Engineer: A tyrosine is the only aromatic residue in this mostly helical site on our target, the bacterial chaperone DnaJ, possibly a single domain of it. The binder is a nanobody, and both chains are numbered sequentially, with no antibody scheme.

The target sequence is: MSEAKIAQFLALKEAHPQSEMPRWTLATTYAELGRHDEAIAEFQALISMKPDYCVAYLHMGSSLLEADRPEDAIEVLEQARQLAIDQSHTAPRQEAEMLLEQAREELE

The starting nanobody is: EVQLAESGGGLVEPGGSLRLSCAASGRLSDYFTVGWGRQAPGKQRELVATIFNTGKLNYVDSVKGRFTISRDNAKNTVYLQMNSLKPEDTAVYYCNARNLAGRSDEASSWGQGTQVTVSS

Backbone model:
Amino acid sequence: MSEAKIAQFLALKEAHPQSEMPRWTLATTYAELGRHDEAIAEFQALISMKPDYCVAYLHMGSSLLEADRPEDAIEVLEQARQLAIDQSHTAPRQEAEMLLEQAREELE
Amino acid sequence: EVQLAESGGGLVEPGGSLRLSCAASGRLSDYFTVGWGRQAPGKQRELVATIFNTGKLNYVDSVKGRFTISRDNAKNTVYLQMNSLKPEDTAVYYCNARNLAGRSDEASSWGQGTQVTVSS
């Protein structure tokens, strides 16, 4: 099921390289499977395509934490927090702040 | 992997100004950060100015108010305007681009550097 879904969306990504939807689906599916390095690569492409896509930074930060990269996660999550403030999105801001606290505790 | 080429270094008197340029072989917009680091004699290299892909700027305290980082995506070039230069700014300055998709070795690309010397 997950393997077929990944293959399907890899094909869509190749066919439509400027579309965010295949990359979003791949990134979130990889993260659900614990394949965080692959998820991070797709989230990196997404934020390059849409630098103001707050939710992509949040998920990327979460995957960086799961991949034991808390210093990188802090940098990404700080961008997510600032975007949420600039965009007046309370829930994403609170989530970013919670993940930042988690990341900082992992460094201690 | 992006190739980075710095230019604009030189010898200046204290209080002087220099503008560094960094030409990139690839699209700088594909990177999470682009920036400038410097390495003074006998010290470790440090990042001094950074642009995030969000447009946010970050500077170390020792250069705030004196250095300005900027980027021209059309020319695929990043700049560092250095004003009010001090002897402690003497270093080799390196351009940097960082992508988070790869391992840490592959996550950062550095140029070969340009020498900035501030002397009385």
């Amino acid at each position: 099921m997950s393997e077929a879904k990944i293959a399907q969306f890899l094909a869509l990504k190749e066919a439509h390289p400027q579309s965010e939807m295949p990359r979003w689906t791949l990134a979130t599916t990889y993260a659900e499977l614990g394949r965080h390095d692959e998820a991070i690569a797709e989230f990196q492409a997404l934020i390059s395509m849409k630098p103001d896509y707050c939710v992509a930074y949040l998920h990327m930060g979460s995957s960086l934490l799961e991949a034991d990269r808390p210093e990188d996660a802090i940098e990404v999550l700080e961008q997510a927090r600032q975007l949420a403030i600039d965009q007046s999105h309370t829930a994403p801001r609170q989530e970013a702040e919670m993940l930042l606290e988690q990341a900082r505790e992992e460094l201690e | 992997e992006v190739q980075l080429a710095e230019s604009g270094g030189g010898l200046v008197e204290p209080g002087g100004s220099l503008r560094l340029s960094c030409a990139a072989s690839g699209r700088l917009s594909d990177y999470f950060t682009v920036g400038w680091g410097r390495q003074a004699p006998g010290k470790q290299r440090e990042l001094v100015a950074t642009i995030f892909n969000t447009g946010k700027l970050n500077y170390v305290d020792s250069v705030k108010g004196r250095f300005t980082i900027s980027r021209d995506n059309a020319k695929n070039t990043v700049y560092l305007q250095m004003n009010s230069l001090k002897p402690e700014d003497t270093a080799v300055y390196y351009c940097n681009a960082r992508n988070l998709a790869g391992r840490s070795d592959e996550a950062s690309s550095w140029g070969q550097g340009t020498q900035v010397t501030v002397s009385s």

How does it sit?

Analyst: Every structure and binding effect here is computed, and none is measured. The nanobody's CDR1 reaches target Ile47, Ser48, Glu75, Val76 and Gln79. CDR2 meets that tyrosine, Tyr57, along with Ile47 and Gln79. CDR3 covers target Ala41, Gln44, Met60, Arg69, Asp72 and Glu75. Each design is compared with its parent, the best one so far.

Engineer: What does Ser29 to Thr do, in CDR1?

Analyst: The design ranks lower. Ser29 only grazes target Ser48, while Thr keeps no stable contact and the nanobody takes a different pose. Such a faint contact hardly explains the shift. The parent stays.

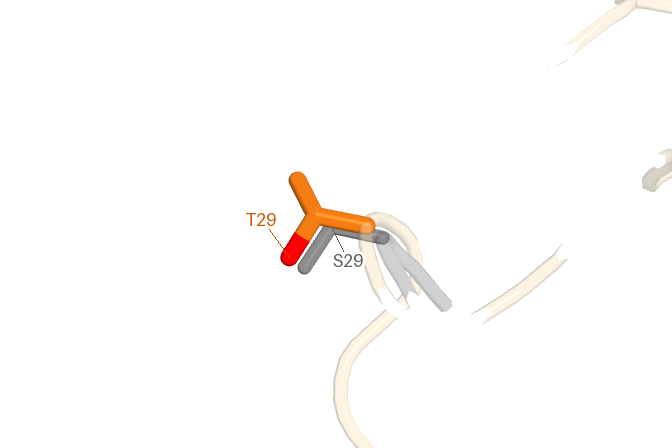
Ser29 to Thr, with the old binder laid onto the new pose, the old side chain gray and the new one orange; no target residue, otherwise blue, is near enough to draw. These views use one predicted model apiece and draw its polar contacts as dashes; the text goes by what most predictions agree on, which may be fewer bonds.

Engineer: How about Asp30 to Tyr in CDR1, with Phe52 to Ala in CDR2?

Analyst: Predicted affinity falls, so neither is kept. Position 30 retains its backbone hydrogen bond to target Ser48. Phe52 lies against target Gln79, which the small Ala scarcely reaches. Losing that surface is a plausible cause, but the edits aren't separated.

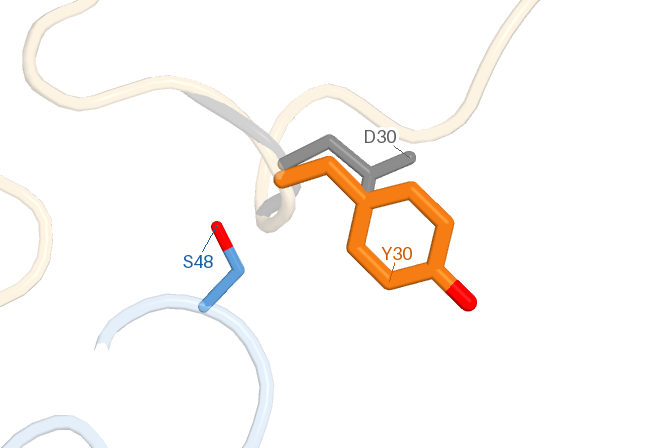
Asp30 to Tyr beside target Ser48.

Engineer: And Arg98 to Lys, in CDR3?

Analyst: The predicted effect is positive. Like Arg, Lys forms salt bridges with target Asp72 and Glu75, and binder Ser104 now also rests against target Arg69. The more compact charged group may let the loop settle better while still satisfying the acids. This design becomes the parent.

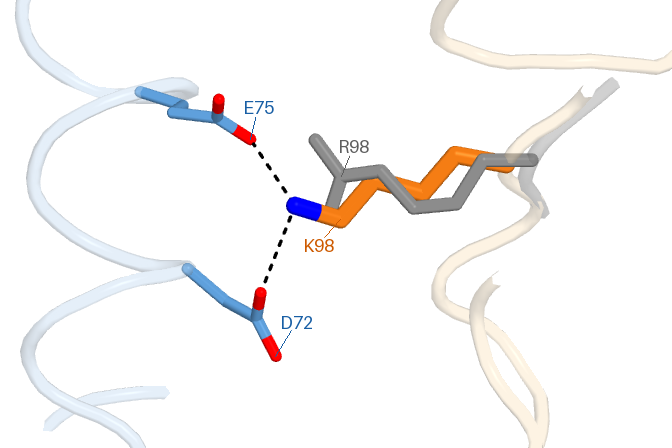
Arg98 to Lys with target Asp72 and Glu75.

Engineer: What happens with Phe32 to His, in CDR1?

Analyst: It ranks far lower and is dropped. In the parent, Phe32 lies across target Glu75, Val76 and Gln79. With His, the complex has no reliable predicted arrangement, so there are no new contacts to read. A smaller, more polar ring probably suits the nonpolar surface around Val76 poorly.

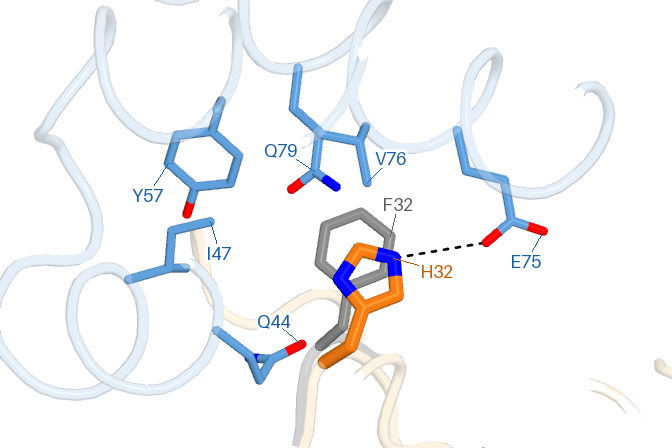
Phe32 to His among target Ile47, Tyr57, Glu75, Val76 and Gln79.

Engineer: Take Thr54 to Ser, in CDR2.

Analyst: That is computed to be unfavorable, and Thr stays. Thr54 hydrogen-bonds to target Gln79 and nestles against Tyr57, Gln79 and Leu83. Ser keeps the bond but loses the close fit, which suggests that the methyl group of Thr fills useful space.

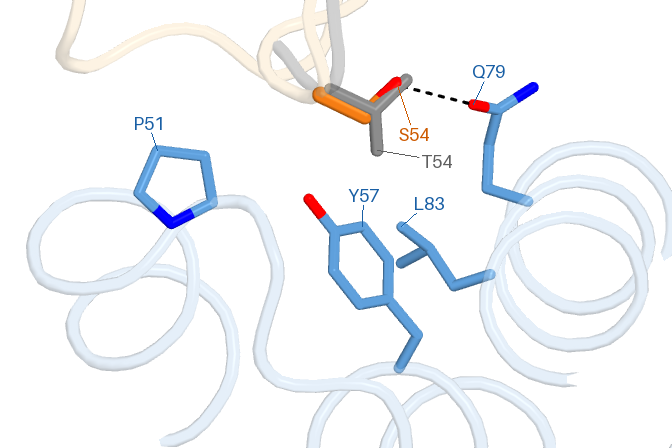
Thr54 to Ser with target Pro51, Tyr57, Gln79 and Leu83.

Engineer: What about Leu100 to Ile, in CDR3?

Analyst: Predicted affinity falls sharply, so the parent stands. Leu100 touches target Met60 and Asp72, while its backbone hydrogen-bonds to Gln44 and Arg69. Ile keeps Met60 and Arg69 and reaches target Leu64, but loses the Asp72 contact and the Gln44 bond. The two side chains are isomers, so shape is the likely issue: Ile branches right beside the backbone and may displace it.

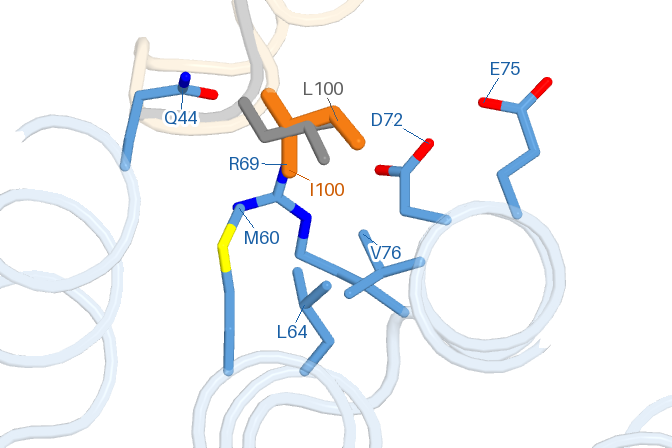
Leu100 to Ile among target Gln44, Met60, Leu64, Arg69 and Asp72.

Engineer: And if the edit is Phe52 to Glu?

Analyst: The predicted effect is strongly negative, and it isn't kept. The parent's ring leans on target Gln79, whereas the Glu design can't be placed with any certainty. It may suffer both from losing the ring and from bringing a negative charge toward a helix carrying target Asp72 and Glu75.

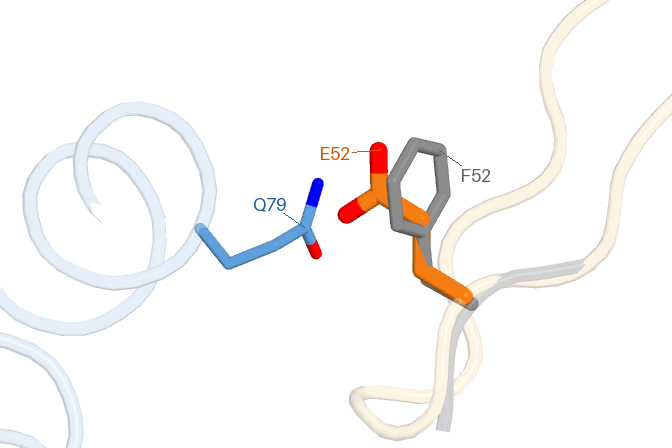
Phe52 to Glu near target Gln79, with the variant laid onto the earlier design's pose.

Engineer: How does Thr54 to Leu fare?

Analyst: Far lower than the parent, which remains. Leu keeps the nonpolar contacts and adds target Pro51, but cannot hydrogen-bond to Gln79. Its neighbors rearrange: binder Asn53 loses its bond to the backbone of target Ile47 and gains one to Gln79, binder Phe52 picks up target Glu75, and binder Ser104 leaves target Arg69. Extra bulk seems a poor trade for the hydroxyl.

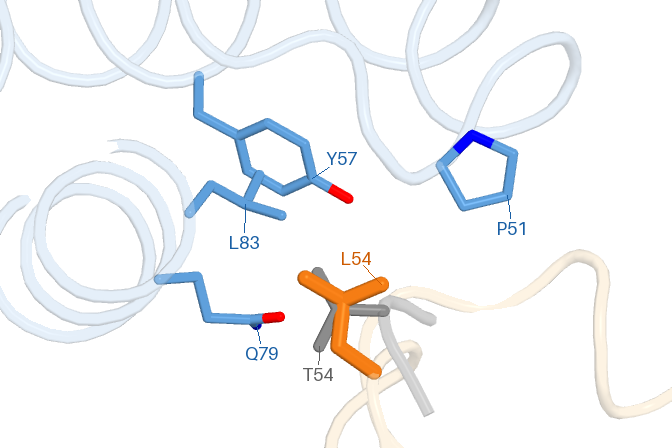
Thr54 to Leu with target Pro51, Tyr57, Gln79 and Leu83.

Engineer: What comes of Asn53 to Arg, in CDR2?

Analyst: It is computed to be highly unfavorable, so Asn stays. Asn53 sits against target Tyr57 and hydrogen-bonds to it and to the backbone of target Ile47. Arg yields no trustworthy model of the complex. A long, charged side chain probably can't reproduce what the short amide does at close range.

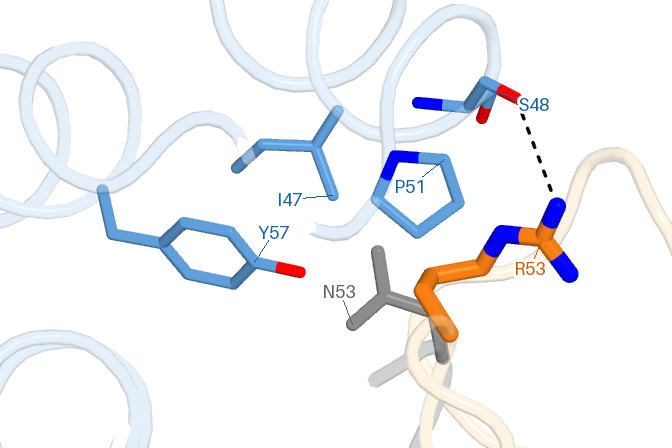
Asn53 to Arg with target Ile47, Ser48, Pro51 and Tyr57.

Engineer: How about Phe32 to Val?

Analyst: Predicted affinity drops steeply, and the edit is discarded. Val gives up the ring's contacts with target Glu75, Val76 and Gln79 and merely brushes Ile47. In CDR3, Asn99 trades its surface contact with target Gln44 for a hydrogen bond, and the Ala101 backbone bonds there too, without making up the loss. Being nonpolar is apparently not enough at position 32 without the reach.

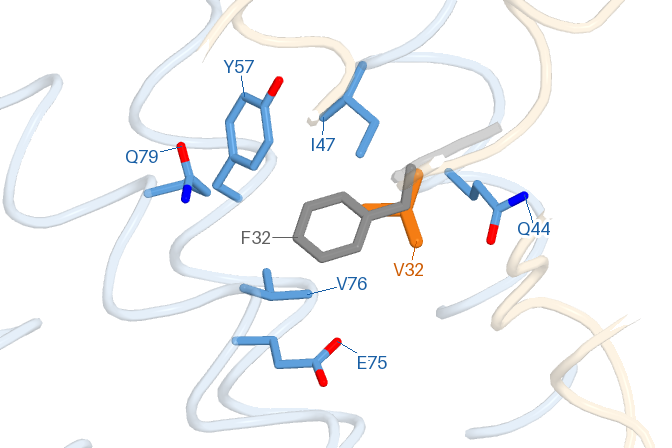
Phe32 to Val among target Gln44, Ile47, Glu75, Val76 and Gln79.

Engineer: What does Ser29 to Asp do?

Analyst: The ranking is essentially unchanged. Where Ser only skims target Ser48, Asp makes a backbone hydrogen bond to it, with no evident benefit. The contacts don't explain why Asp is tolerated here when Thr is not. The parent keeps Ser.

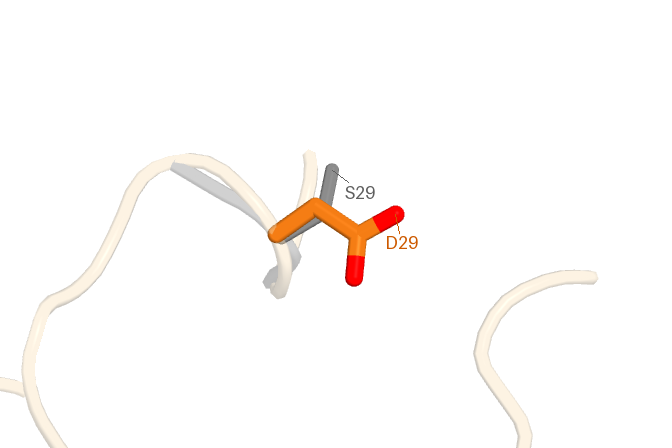
Ser29 to Asp, with no target residue close enough to draw.

Engineer: And Lys98 to Ile?

Analyst: That design ranks much lower and is set aside. The salt bridges to target Asp72 and Glu75 vanish, and the nanobody adopts another pose, with Ile against target Ala91, Pro92 and Glu95. Since both Arg and Lys hold the original site, positive charge here seems to help fix where the nanobody lands.

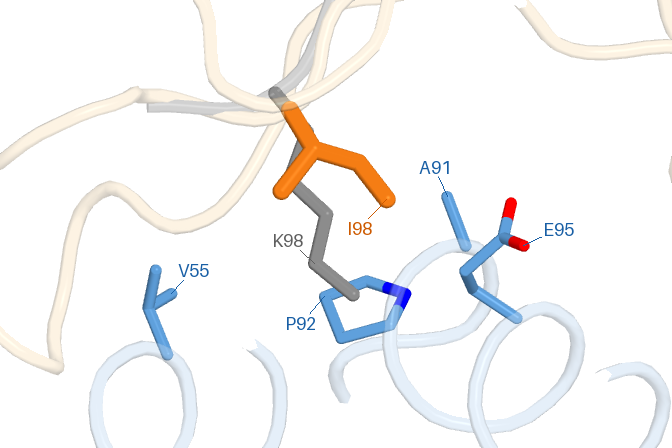
Lys98 to Ile with target Val55, Ala91, Pro92 and Glu95, the old binder laid onto the new pose.

Engineer: Take Asp30 to Leu together with Lys56 to His, in CDR2.

Analyst: The predicted effect is neutral, and the parent stays. In this parent, Asp30 only grazes target Gln44 and Ser48, and Lys56 is at the fringe of target Gln79 and Gln82. Leu30 makes a backbone bond to Ser48 and His56 settles against Gln79, but binder Ser104 loses target Arg69. These changes may cancel, or each may matter little.

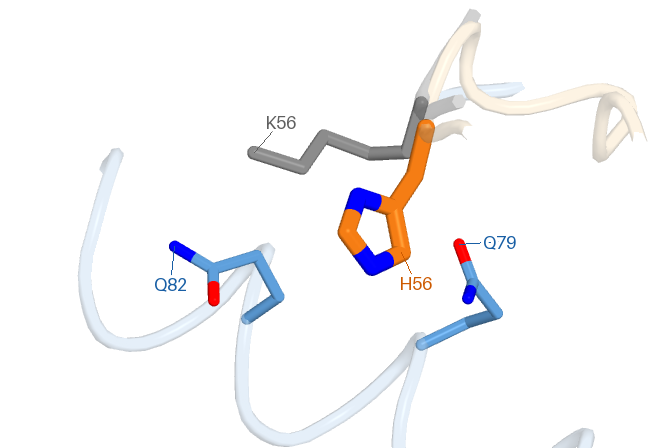
Lys56 to His with target Gln79 and Gln82.

Engineer: What happens with Leu100 to Phe?

Analyst: Predicted affinity falls, so Leu is retained. Phe preserves the backbone bonds and side-chain contacts of Leu and extends to target Glu75 and Val76. However, binder Lys98 loses its salt bridge to target Asp72, and binder Thr54 no longer lies snugly against Gln79. The larger ring appears to gain surface at the expense of other interactions.

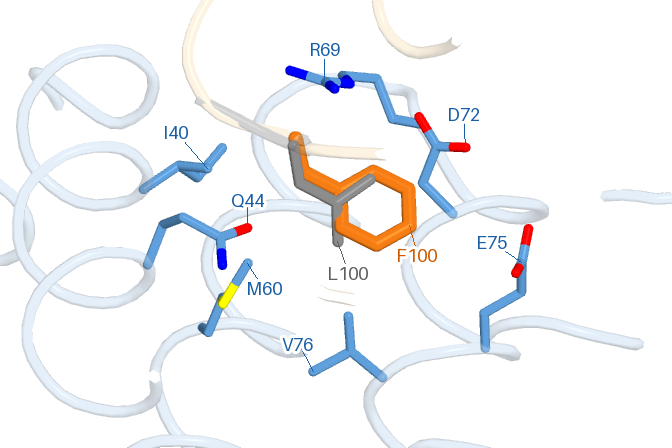
Leu100 to Phe among target Gln44, Met60, Arg69, Asp72, Glu75 and Val76.

Engineer: And Asp30 to Tyr with Thr54 to Val?

Analyst: The pair is computed to be very unfavorable, and neither carries forward. Tyr30 rests on target Ser48 and bonds to it through the backbone. Val54 resembles Thr in shape and touches target Pro51, Tyr57 and Gln79, but loses Leu83 and the hydrogen bond to Gln79. The missing hydroxyl would fit the result with Leu54, although Tyr30 may share the blame.

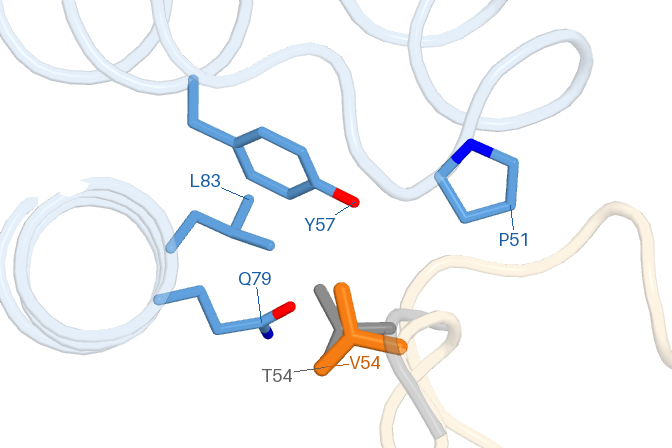
Thr54 to Val with target Pro51, Tyr57, Gln79 and Leu83.

Engineer: How does Phe32 to Asn do?

Analyst: It ranks far below the parent, so Phe stays. No dependable pose emerges once a small amide replaces the ring over target Glu75, Val76 and Gln79. Together with His and Val, this suggests that the position needs both size and nonpolar character.

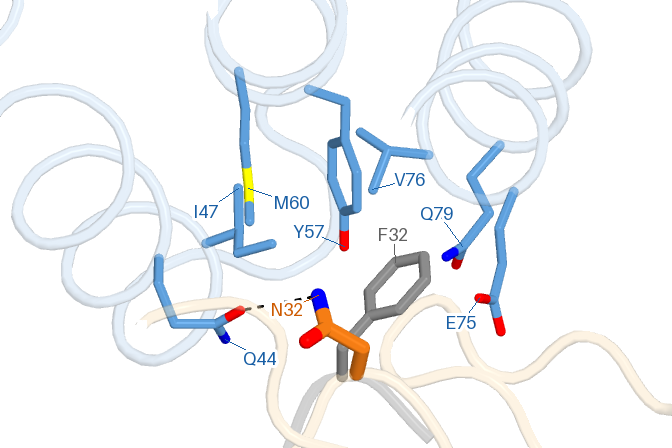
Phe32 to Asn among target Ile47, Tyr57, Glu75, Val76 and Gln79.

Engineer: What about Ser104 to Pro, in CDR3?

Analyst: Predicted affinity holds about level. Pro lies against target Arg69 as Ser does, so that contact doesn't seem to need the hydroxyl, and the loop appears to tolerate a stiffer backbone. With nothing gained, the parent is unchanged.

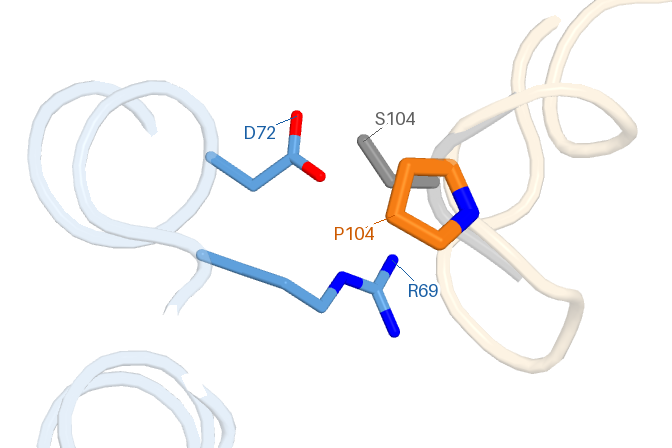
Ser104 to Pro with target Arg69 and Asp72.

Engineer: And Phe52 to Tyr with Lys56 to Thr?

Analyst: Predicted affinity rises, and this design becomes the parent. Tyr52 keeps a ring against target Gln79 and adds a hydrogen bond to Glu75. Thr56 hydrogen-bonds to Gln79, which Lys hardly reached. Both hydroxyl-bearing side chains suit this polar face of the helix, but neither edit appears alone, so the credit can't be divided.

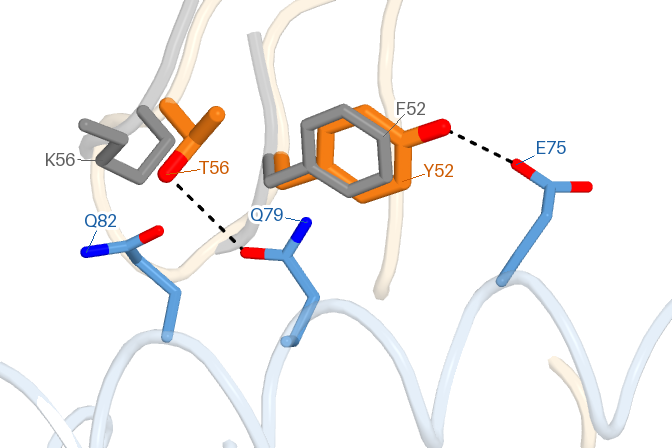
Phe52 to Tyr and Lys56 to Thr with target Glu75, Gln79 and Gln82.

Engineer: Which design is best overall?

Analyst: That one, combining Arg98 to Lys, Phe52 to Tyr and Lys56 to Thr. It ranks higher than the start, and its interface is predicted with confidence.

Its sequence is: EVQLAESGGGLVEPGGSLRLSCAASGRLSDYFTVGWGRQAPGKQRELVATIYNTGTLNYVDSVKGRFTISRDNAKNTVYLQMNSLKPEDTAVYYCNAKNLAGRSDEASSWGQGTQVTVSS

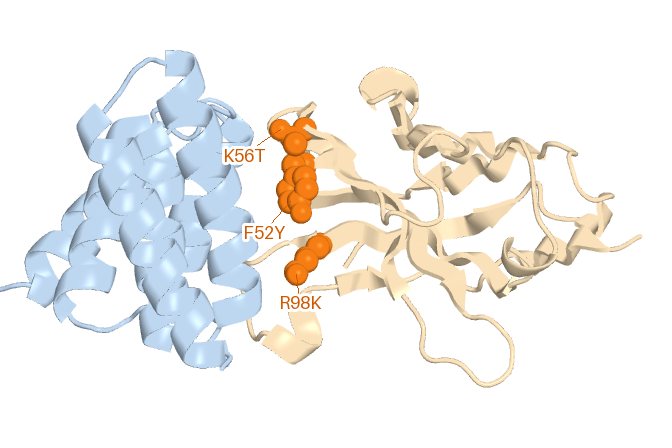
The whole final complex, with the target pale blue, the binder pale orange and side chains that differ from the start as orange spheres.

Engineer: So what does this target want from a binder?

Analyst: The predictions favor a large nonpolar ring at binder position 32, over target Glu75, Val76 and Gln79, and a positive charge at 98, Lys ahead of Arg, facing Asp72 and Glu75. At 100 they favor Leu, which reaches target Met60 while its backbone bonds to Gln44 and Arg69.

In CDR2 they favor Asn53 for the target's Ile47 backbone and Tyr57, and Thr54, whose methyl and hydroxyl both seem to count. An aromatic at 52 belongs against target Gln79, with Tyr52 and Thr56 the best pairing seen. Binder positions 29, 30 and 104 accept some substitutions but show no gain.

The things to avoid are a smaller or polar residue at 32, an acid at 52, a long charged side chain at 53, a purely nonpolar one at 54 or 98, and early branching or extra bulk at 100. On this surface, the predictions favor keeping the hydrogen bonds and salt bridges over adding contact that displaces them.